Q: The target is an HPt domain-containing protein: MARRDLSGAVEFSRLEDFTLNDALVIEEVLNLFQQQAQLWAPLLEASHEGWRDAAHTIKGAASGIGAMKLSELAHAAEHGDVEGAPTRLERLKTGLDEALMDVAAYLHELQLKSLKG

The starting binder is a nanobody: QVQLQESGGGLVQAGGSLRLSCTTSGFIGSIQTLSWFRQAPGEEREFVGAILRRVGFTYYADSVKGRFTISRDNAKNTFYLQMNSLKTEDTAVYYCAAAKAMNLGDPPEDEYDYWGQGTQVTVSS

Structure prediction before any mutation:
């Protein structure tokens, strides 16, 4: 099994508890998170008109999968002023990348468990 | 911009069934979560259940599990709340709500971007 390269950005136990460890549902939810992140990441620039809406959407999605630090960064970006947006958006991008790394590692481990069964 | 309209409310006897509809219009492609909430007189609005639009996963508040079912008809842009084995404590105004985010669990109301106007359900003994 791949060594745990999880950074602690996502508390997967919350998703596991909520879904009653239904691996198919968990995989579908996390795949959707990855797909949506491809839509969000380009919008996280202060010069882009949609950065506040993107932050709002990230906040809810992050909370939903247990990425609480990411949710907090998104909340701060959503509610911060325009002048400080570049700094807050860079922190948000970093948090998003960390969560995506954890999601990818978790999905890989989930696939390995599927092969054992 | 998304608009939500509830229908199907009414008076029903305890033990009976009722189906609520929520018709969505406007640009719904951005919507990830569709939810039902309810508010009894003098109480705060409470979560009833939700469906993740793309994946079809449904979840419910403990008070309604096993009695209520959420479903969708994508051709009609409508989702439903089927309420069975109704109790007098189910009496409330029922609201549908929609969020751009993938909300799981019982997120705060401000995580929902669009709300319907509500439909009254009254359960008599």
């Amino acid at each position: 099994m791949a060594r745990r390269d999880l950074s602690g950005a996502v508390e997967f136990s919350r998703l596991e508890d909520f879904t009653l460890n239904d691996a198919l549902v968990i995989e579908e939810v996390l795949n959707l998170f990855q797909q949506q992140a491809q839509l969000w990441a380009p919008l996280l620039e202060a010069s882009h008109e949609g950065w506040r809406d993107a932050a709002h959407t990230i906040k809810g999605a992050a909370s939903g999968i247990g990425a609480m630090k990411l949710s907090e960064l998104a909340h701060a970006a959503e509610h911060g002023d325009v002048e400080g947006a570049p700094t807050r958006l860079e922190r948000l991008k970093t948090g998003l990348d960390e969560a995506l790394m954890d999601v990818a590692a978790y999905l890989h481990e989930l696939q390995l468990k599927s092969l054992k069964g | 911009q998304v608009q939500l309209q509830e229908s199907g409310g009414g008076l029903v006897q305890a033990g009976g069934s009722l189906r609520l509809s929520c018709t969505t219009s406007g640009f719904i492609g951005s919507i990830q979560t569709l939810s039902w909430f309810r508010q009894a007189p003098g109480e705060e609005r409470e979560f009833v259940g939700a469906i993740l639009r793309r994946v079809g996963f449904t979840y419910y508040a403990d008070s309604v599990k096993g009695r209520f079912t959420i479903s969708r008809d994508n051709a009609k842009n409508t989702f439903y709340l089927q309420m069975n084995s109704l109790k007098t404590e189910d009496t409330a105004v029922y609201y549908c709500a929609a969020a751009k985010a993938m909300n799981l669990g019982d997120p705060p109301e401000d995580e929902y971007d669009y709300w319907g106007q509500g439909t009254q359900v009254t359960v008599s003994s």

How does it sit on the target?

A: It lies against a largely helical surface. Numbering runs sequentially along each chain, with no antibody scheme. In the binder's CDR2 loop, Val55 meets target Glu28, Phe57 covers target Phe18, Thr19 and Val25, and Tyr59 also meets Phe18. In CDR3, Ala101 rests on target Thr57 and Gly60, Met102 on target Val29 and Leu32, and Leu104 on target Phe18 and Gly64. Binder Glu111 forms a salt bridge with target Lys59, and Asp113 a hydrogen bond with target His56. All structures and binding effects here are computed, not measured.

Q: Binder Gly105 grazes target Phe18, and Asp113 bonds to target His56. Does G105Y+D113H make the binder stick better?

A: No, predicted binding stays roughly where it was, so the start is kept. Tyr105 lies against target Arg14 and Phe18, while His113 has no lasting contact. A gain and a loss may cancel.

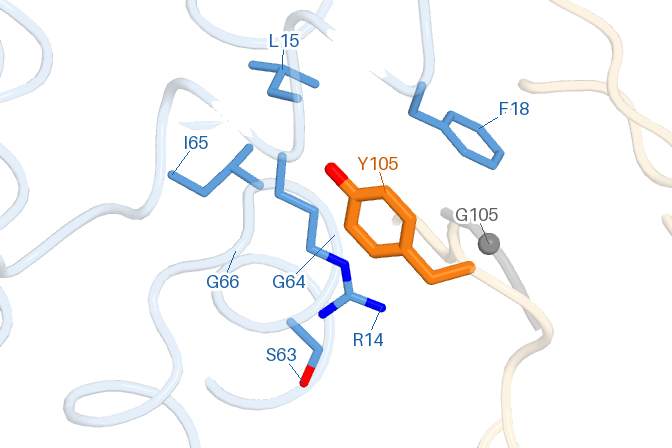
G105Y near target Arg14 and Phe18, with the old residue gray, the new one orange and target residues blue. Here and below, any dashes link polar atoms that lie close in one sampled model; the discussion ignores those that don't recur across predictions.

Q: Binder Arg54 brushes target Leu32, and Ala101 rests on target Thr57 and Gly60. Does R54Y+A101R gain or lose affinity?

A: It loses predicted affinity and is dropped. No reliable pose emerges. Arginine may be too bulky for alanine's spot, though either mutation could be responsible.

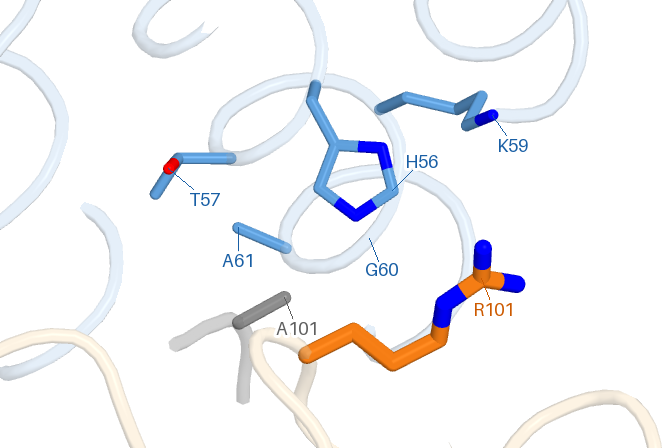
A101R near target Thr57, Gly60 and Ala61.

Q: Binder Phe57 covers target Phe18, Thr19 and Val25, while Gly105 only skims Phe18. Does F57I+G105L render the binder less effective?

A: Yes, it is predicted to be less effective, and the start stays. Its placement is uncertain. Losing the broad ring is a plausible cause, but this pair cannot establish that.

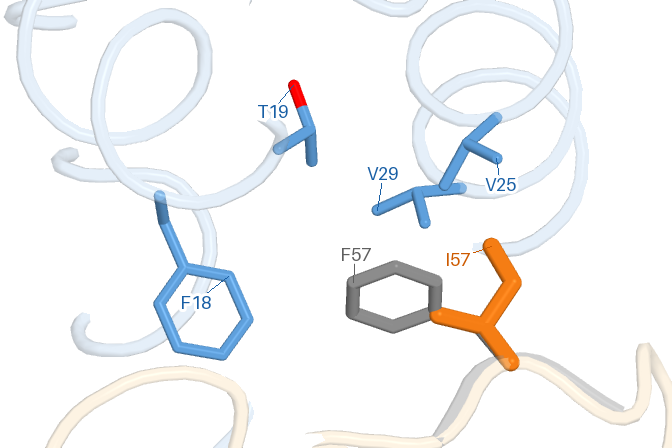
F57I laid onto the earlier design's pose, near target Phe18, Thr19 and Val25.

Q: L52T+A101H changes binder Leu52, which just reaches target Val29, and Ala101, over target Thr57 and Gly60. Does it outperform the start?

A: No, it underperforms in the prediction and is set aside. The binder has no dependable pose. Histidine may crowd the target helix, though L52T could also contribute.

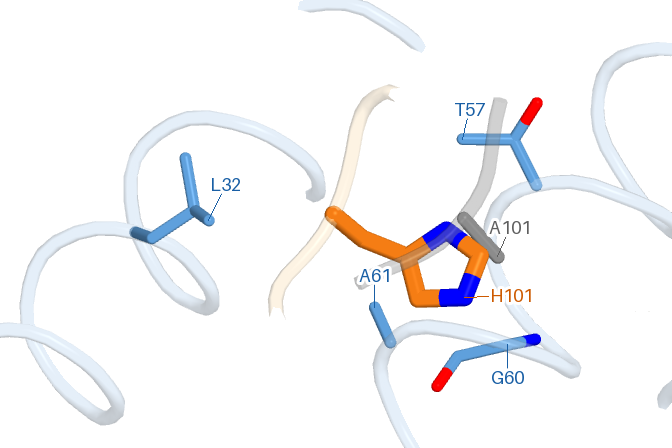
A101H near target Thr57, Gly60 and Ala61.

Q: Binder Arg54 lightly touches target Leu32, and Met102 sits against target Val29 and Leu32. Should I prioritize R54K+M102V?

A: There is no particular reason to, as predicted binding hardly changes. Lys54 makes no steady contact, and Val102 keeps both of methionine's partners, suggesting that a shorter hydrophobic side chain suffices.

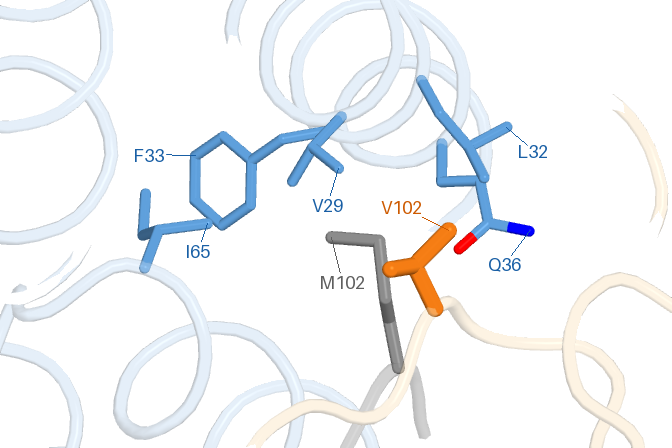
M102V near target Val29, Leu32 and Phe33.

Q: Gln32, in the binder's CDR1, grazes target Leu32 and Gln36. Suppose Q32L were present. Would the binder be poorer?

A: No, it is expected to be about as good. The new leucine touches the same residues just as lightly, perhaps too lightly to matter. Binder Met102 adds contact with target Ala61.

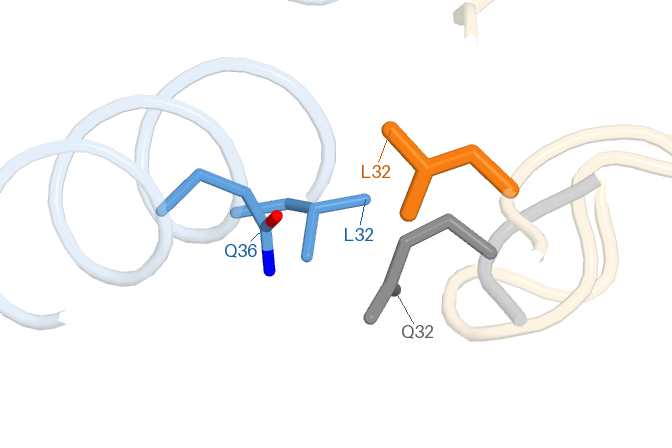
Binder mutation Q32L near target Leu32 and Gln36.

Q: Does F57L alone, removing the ring over target Phe18, Thr19 and Val25, make the binder stick better?

A: No, it makes predicted binding worse and leaves no trustworthy pose. Leucine is hydrophobic too, so this patch probably needs phenylalanine's size or flat aromatic face.

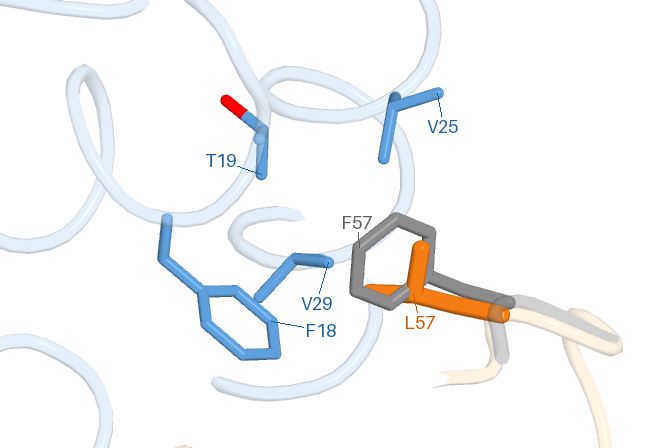
F57L near target Phe18, Thr19 and Val25.

Q: Binder Lys100 brushes target Gln36 and Thr57. Does K100L gain or lose affinity?

A: The prediction shows neither gain nor loss. Leu100 keeps only a faint contact with Thr57, so the lysine's charge seems to contribute little.

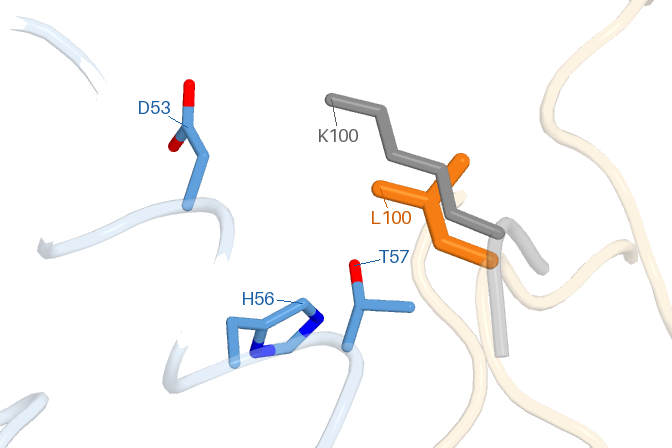
K100L near target Asp53, His56 and Thr57.

Q: Binder Gly56 has no steady target contact. Does G56S render the binder less effective?

A: No, it is modelled as about equally effective. Ser56 just reaches target Glu28, probably too marginal a contact to count.

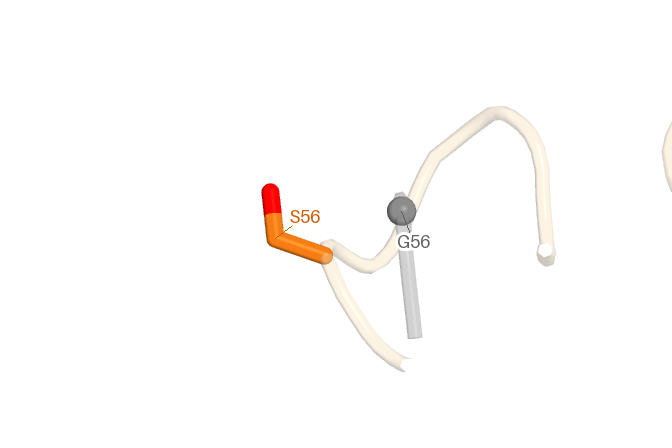
G56S, with no target residue close enough to be drawn.

Q: Binder Met102 rests on target Val29 and Leu32. Does the M102I candidate outperform the best design so far?

A: No, they are predicted to perform alike, so the start is still the best design so far. Ile102 holds both contacts, and binder Ala101 adds target Ala61. One hydrophobic side chain apparently stands in for another.

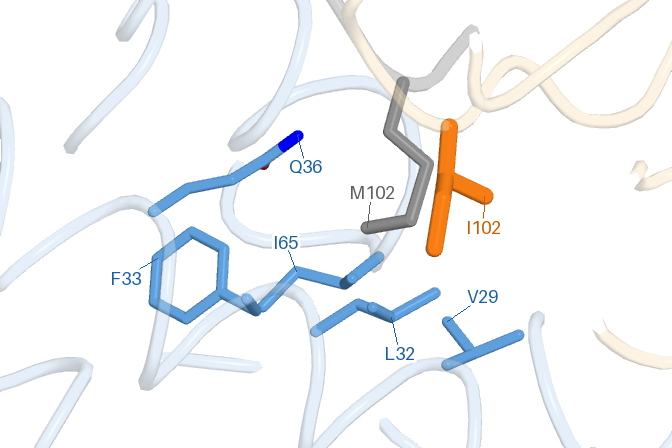
M102I near target Val29, Leu32 and Phe33.

Q: Binder Arg54 skims target Leu32, and Gly56 has no stable partner. Should I prioritize R54E+G56D?

A: Yes, predicted binding rises, making this the best design so far. Glu54 settles against Leu32, Asp56 grazes target Glu28, and binder Val55 gains target Val29. The loop may seat more snugly, but neither mutation can be credited alone, and no new salt bridge explains why acids help.

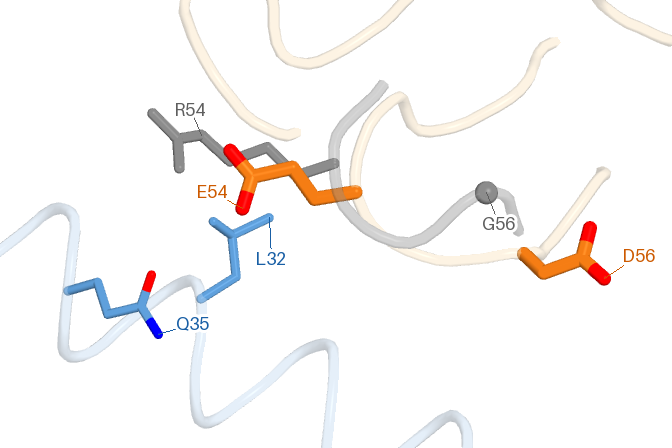
R54E+G56D near target Leu32 and Gln35.

Q: In that design, binder Met102 contacts target Val29, Leu32, Phe33 and Ala61. Suppose M102V were added. Would the binder be poorer?

A: No, it is predicted to be better, and M102V is carried forward. Val102 keeps only Leu32, binder Ala101 gains target Ala61, and binder Glu111 loses its packing against target Lys59. These contacts do not readily explain the gain. Valine made little difference alongside R54K, so its benefit may depend on the surrounding sequence.

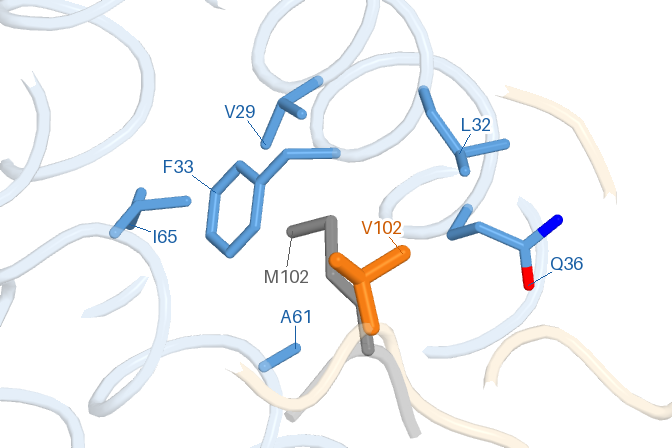
M102V near target Val29, Leu32, Phe33 and Ala61.

Q: Binder Asp110 now has a salt bridge with target Lys59 and a backbone hydrogen bond with target His56. Does D110L make the binder stick better?

A: No, it worsens predicted binding, so Asp110 stays. Leu110 merely brushes His56, and binder Val55 loses target Val29. The likely cost is the charge pairing, which leucine cannot supply.

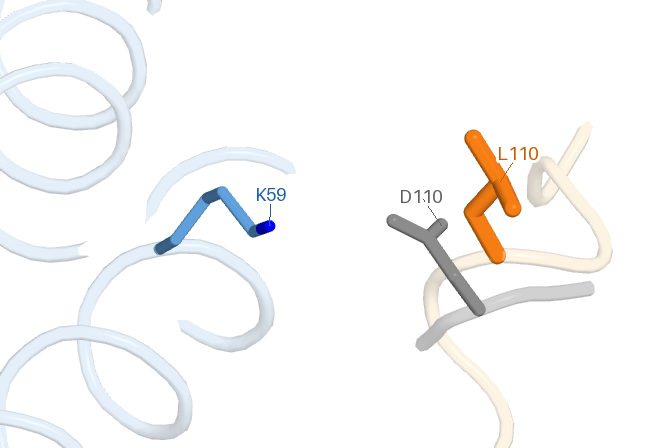
D110L near target Lys59.

Q: Binder Glu111 lies against target Gly60. Does E111R gain or lose affinity?

A: It loses a great deal of predicted affinity and is dropped. Arg111 hydrogen-bonds to target Ser63, while binder Val55 loses target Val29. A positive charge near target Lys59 is probably unfavorable.

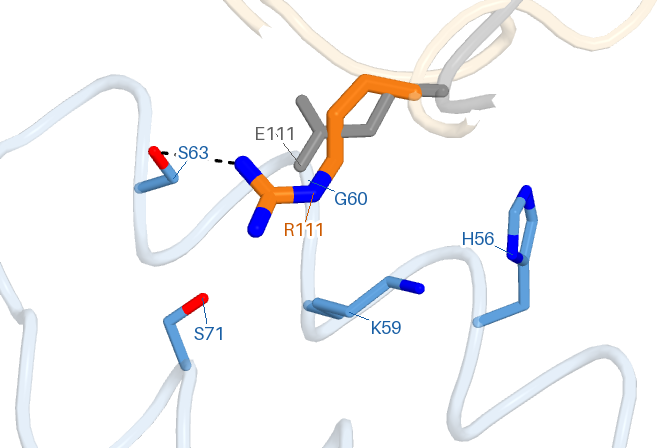
E111R near target Lys59, Gly60 and Ser63.

Q: Binder Ala101 sits on target Gly60 and Ala61. Does A101E render the binder less effective?

A: Yes, far less effective in the prediction, so Ala101 stays. No convincing pose emerges. Those small target residues likely allow a close approach that leaves no room for a long, charged side chain.

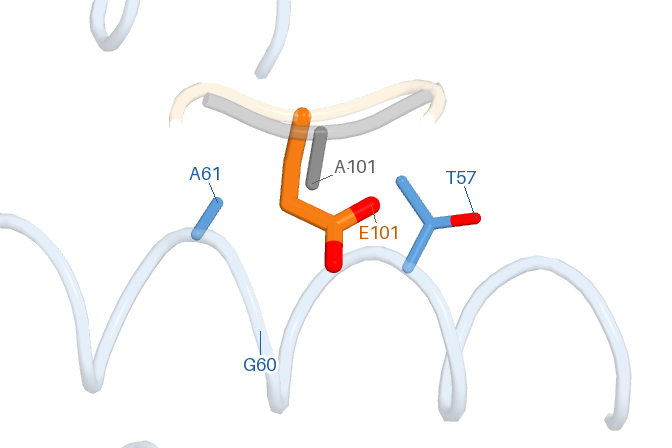
A101E near target Thr57, Gly60 and Ala61.

Q: Binder Asn103 scarcely reaches target Gly60. Does N103L outperform the best design so far?

A: Yes, by a wide predicted margin, and it is kept. Leu103 rests against Gly60. Glycine leaves the helix surface exposed, and nonpolar leucine may cover it better than asparagine, which is costlier to take out of water.

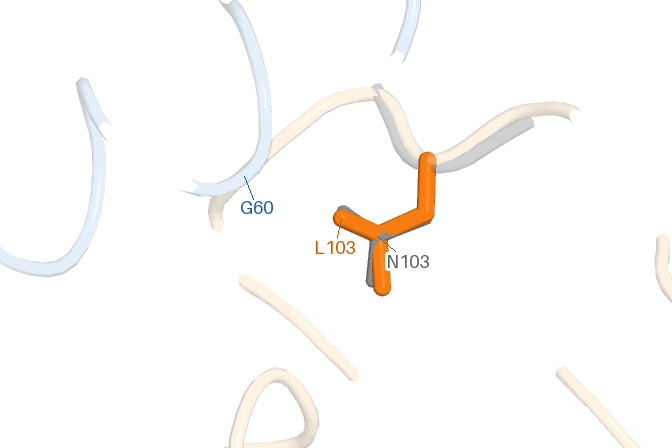
N103L near target Gly60.

Q: Which candidate is best overall?

A: R54E+G56D+M102V+N103L, which has a confidently modelled interface and is predicted to bind far better than the start: QVQLQESGGGLVQAGGSLRLSCTTSGFIGSIQTLSWFRQAPGEEREFVGAILREVDFTYYADSVKGRFTISRDNAKNTFYLQMNSLKTEDTAVYYCAAAKAVLLGDPPEDEYDYWGQGTQVTVSS

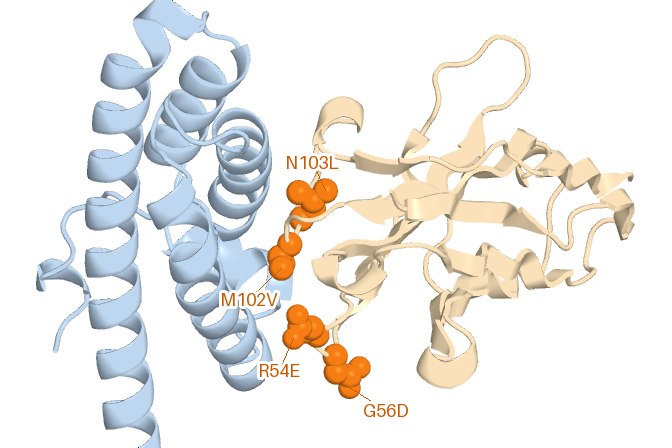
The whole final complex, target pale blue and binder pale orange, with side chains that differ from the start as orange spheres.

Q: What does this target want from a binder?

A: The predictions favor close nonpolar packing supported by acidic residues. In CDR2, that means aromatic Phe57 and Tyr59 on target Phe18, Val55 on target Glu28 and Val29, and Glu54 with Asp56 as a pair. In CDR3, they favor small Ala101 and nonpolar Leu103 over target Gly60, and compact Val102 on target Leu32. Binder Leu104 spans target Phe18, Val29 and Gly64, though like binder Val55 and Tyr59 it is never varied.

Among the binder's acids, Asp110 pairs with target Lys59, and Glu111 hydrogen-bonds to the backbone of target Gly60. Asp113 bonds to target His56 but appears replaceable, at least alongside G105Y.

The predictions argue against an aliphatic replacement for binder Phe57, bulk or charge at binder position 101, a hydrophobic residue at 110 and a positive charge at 111.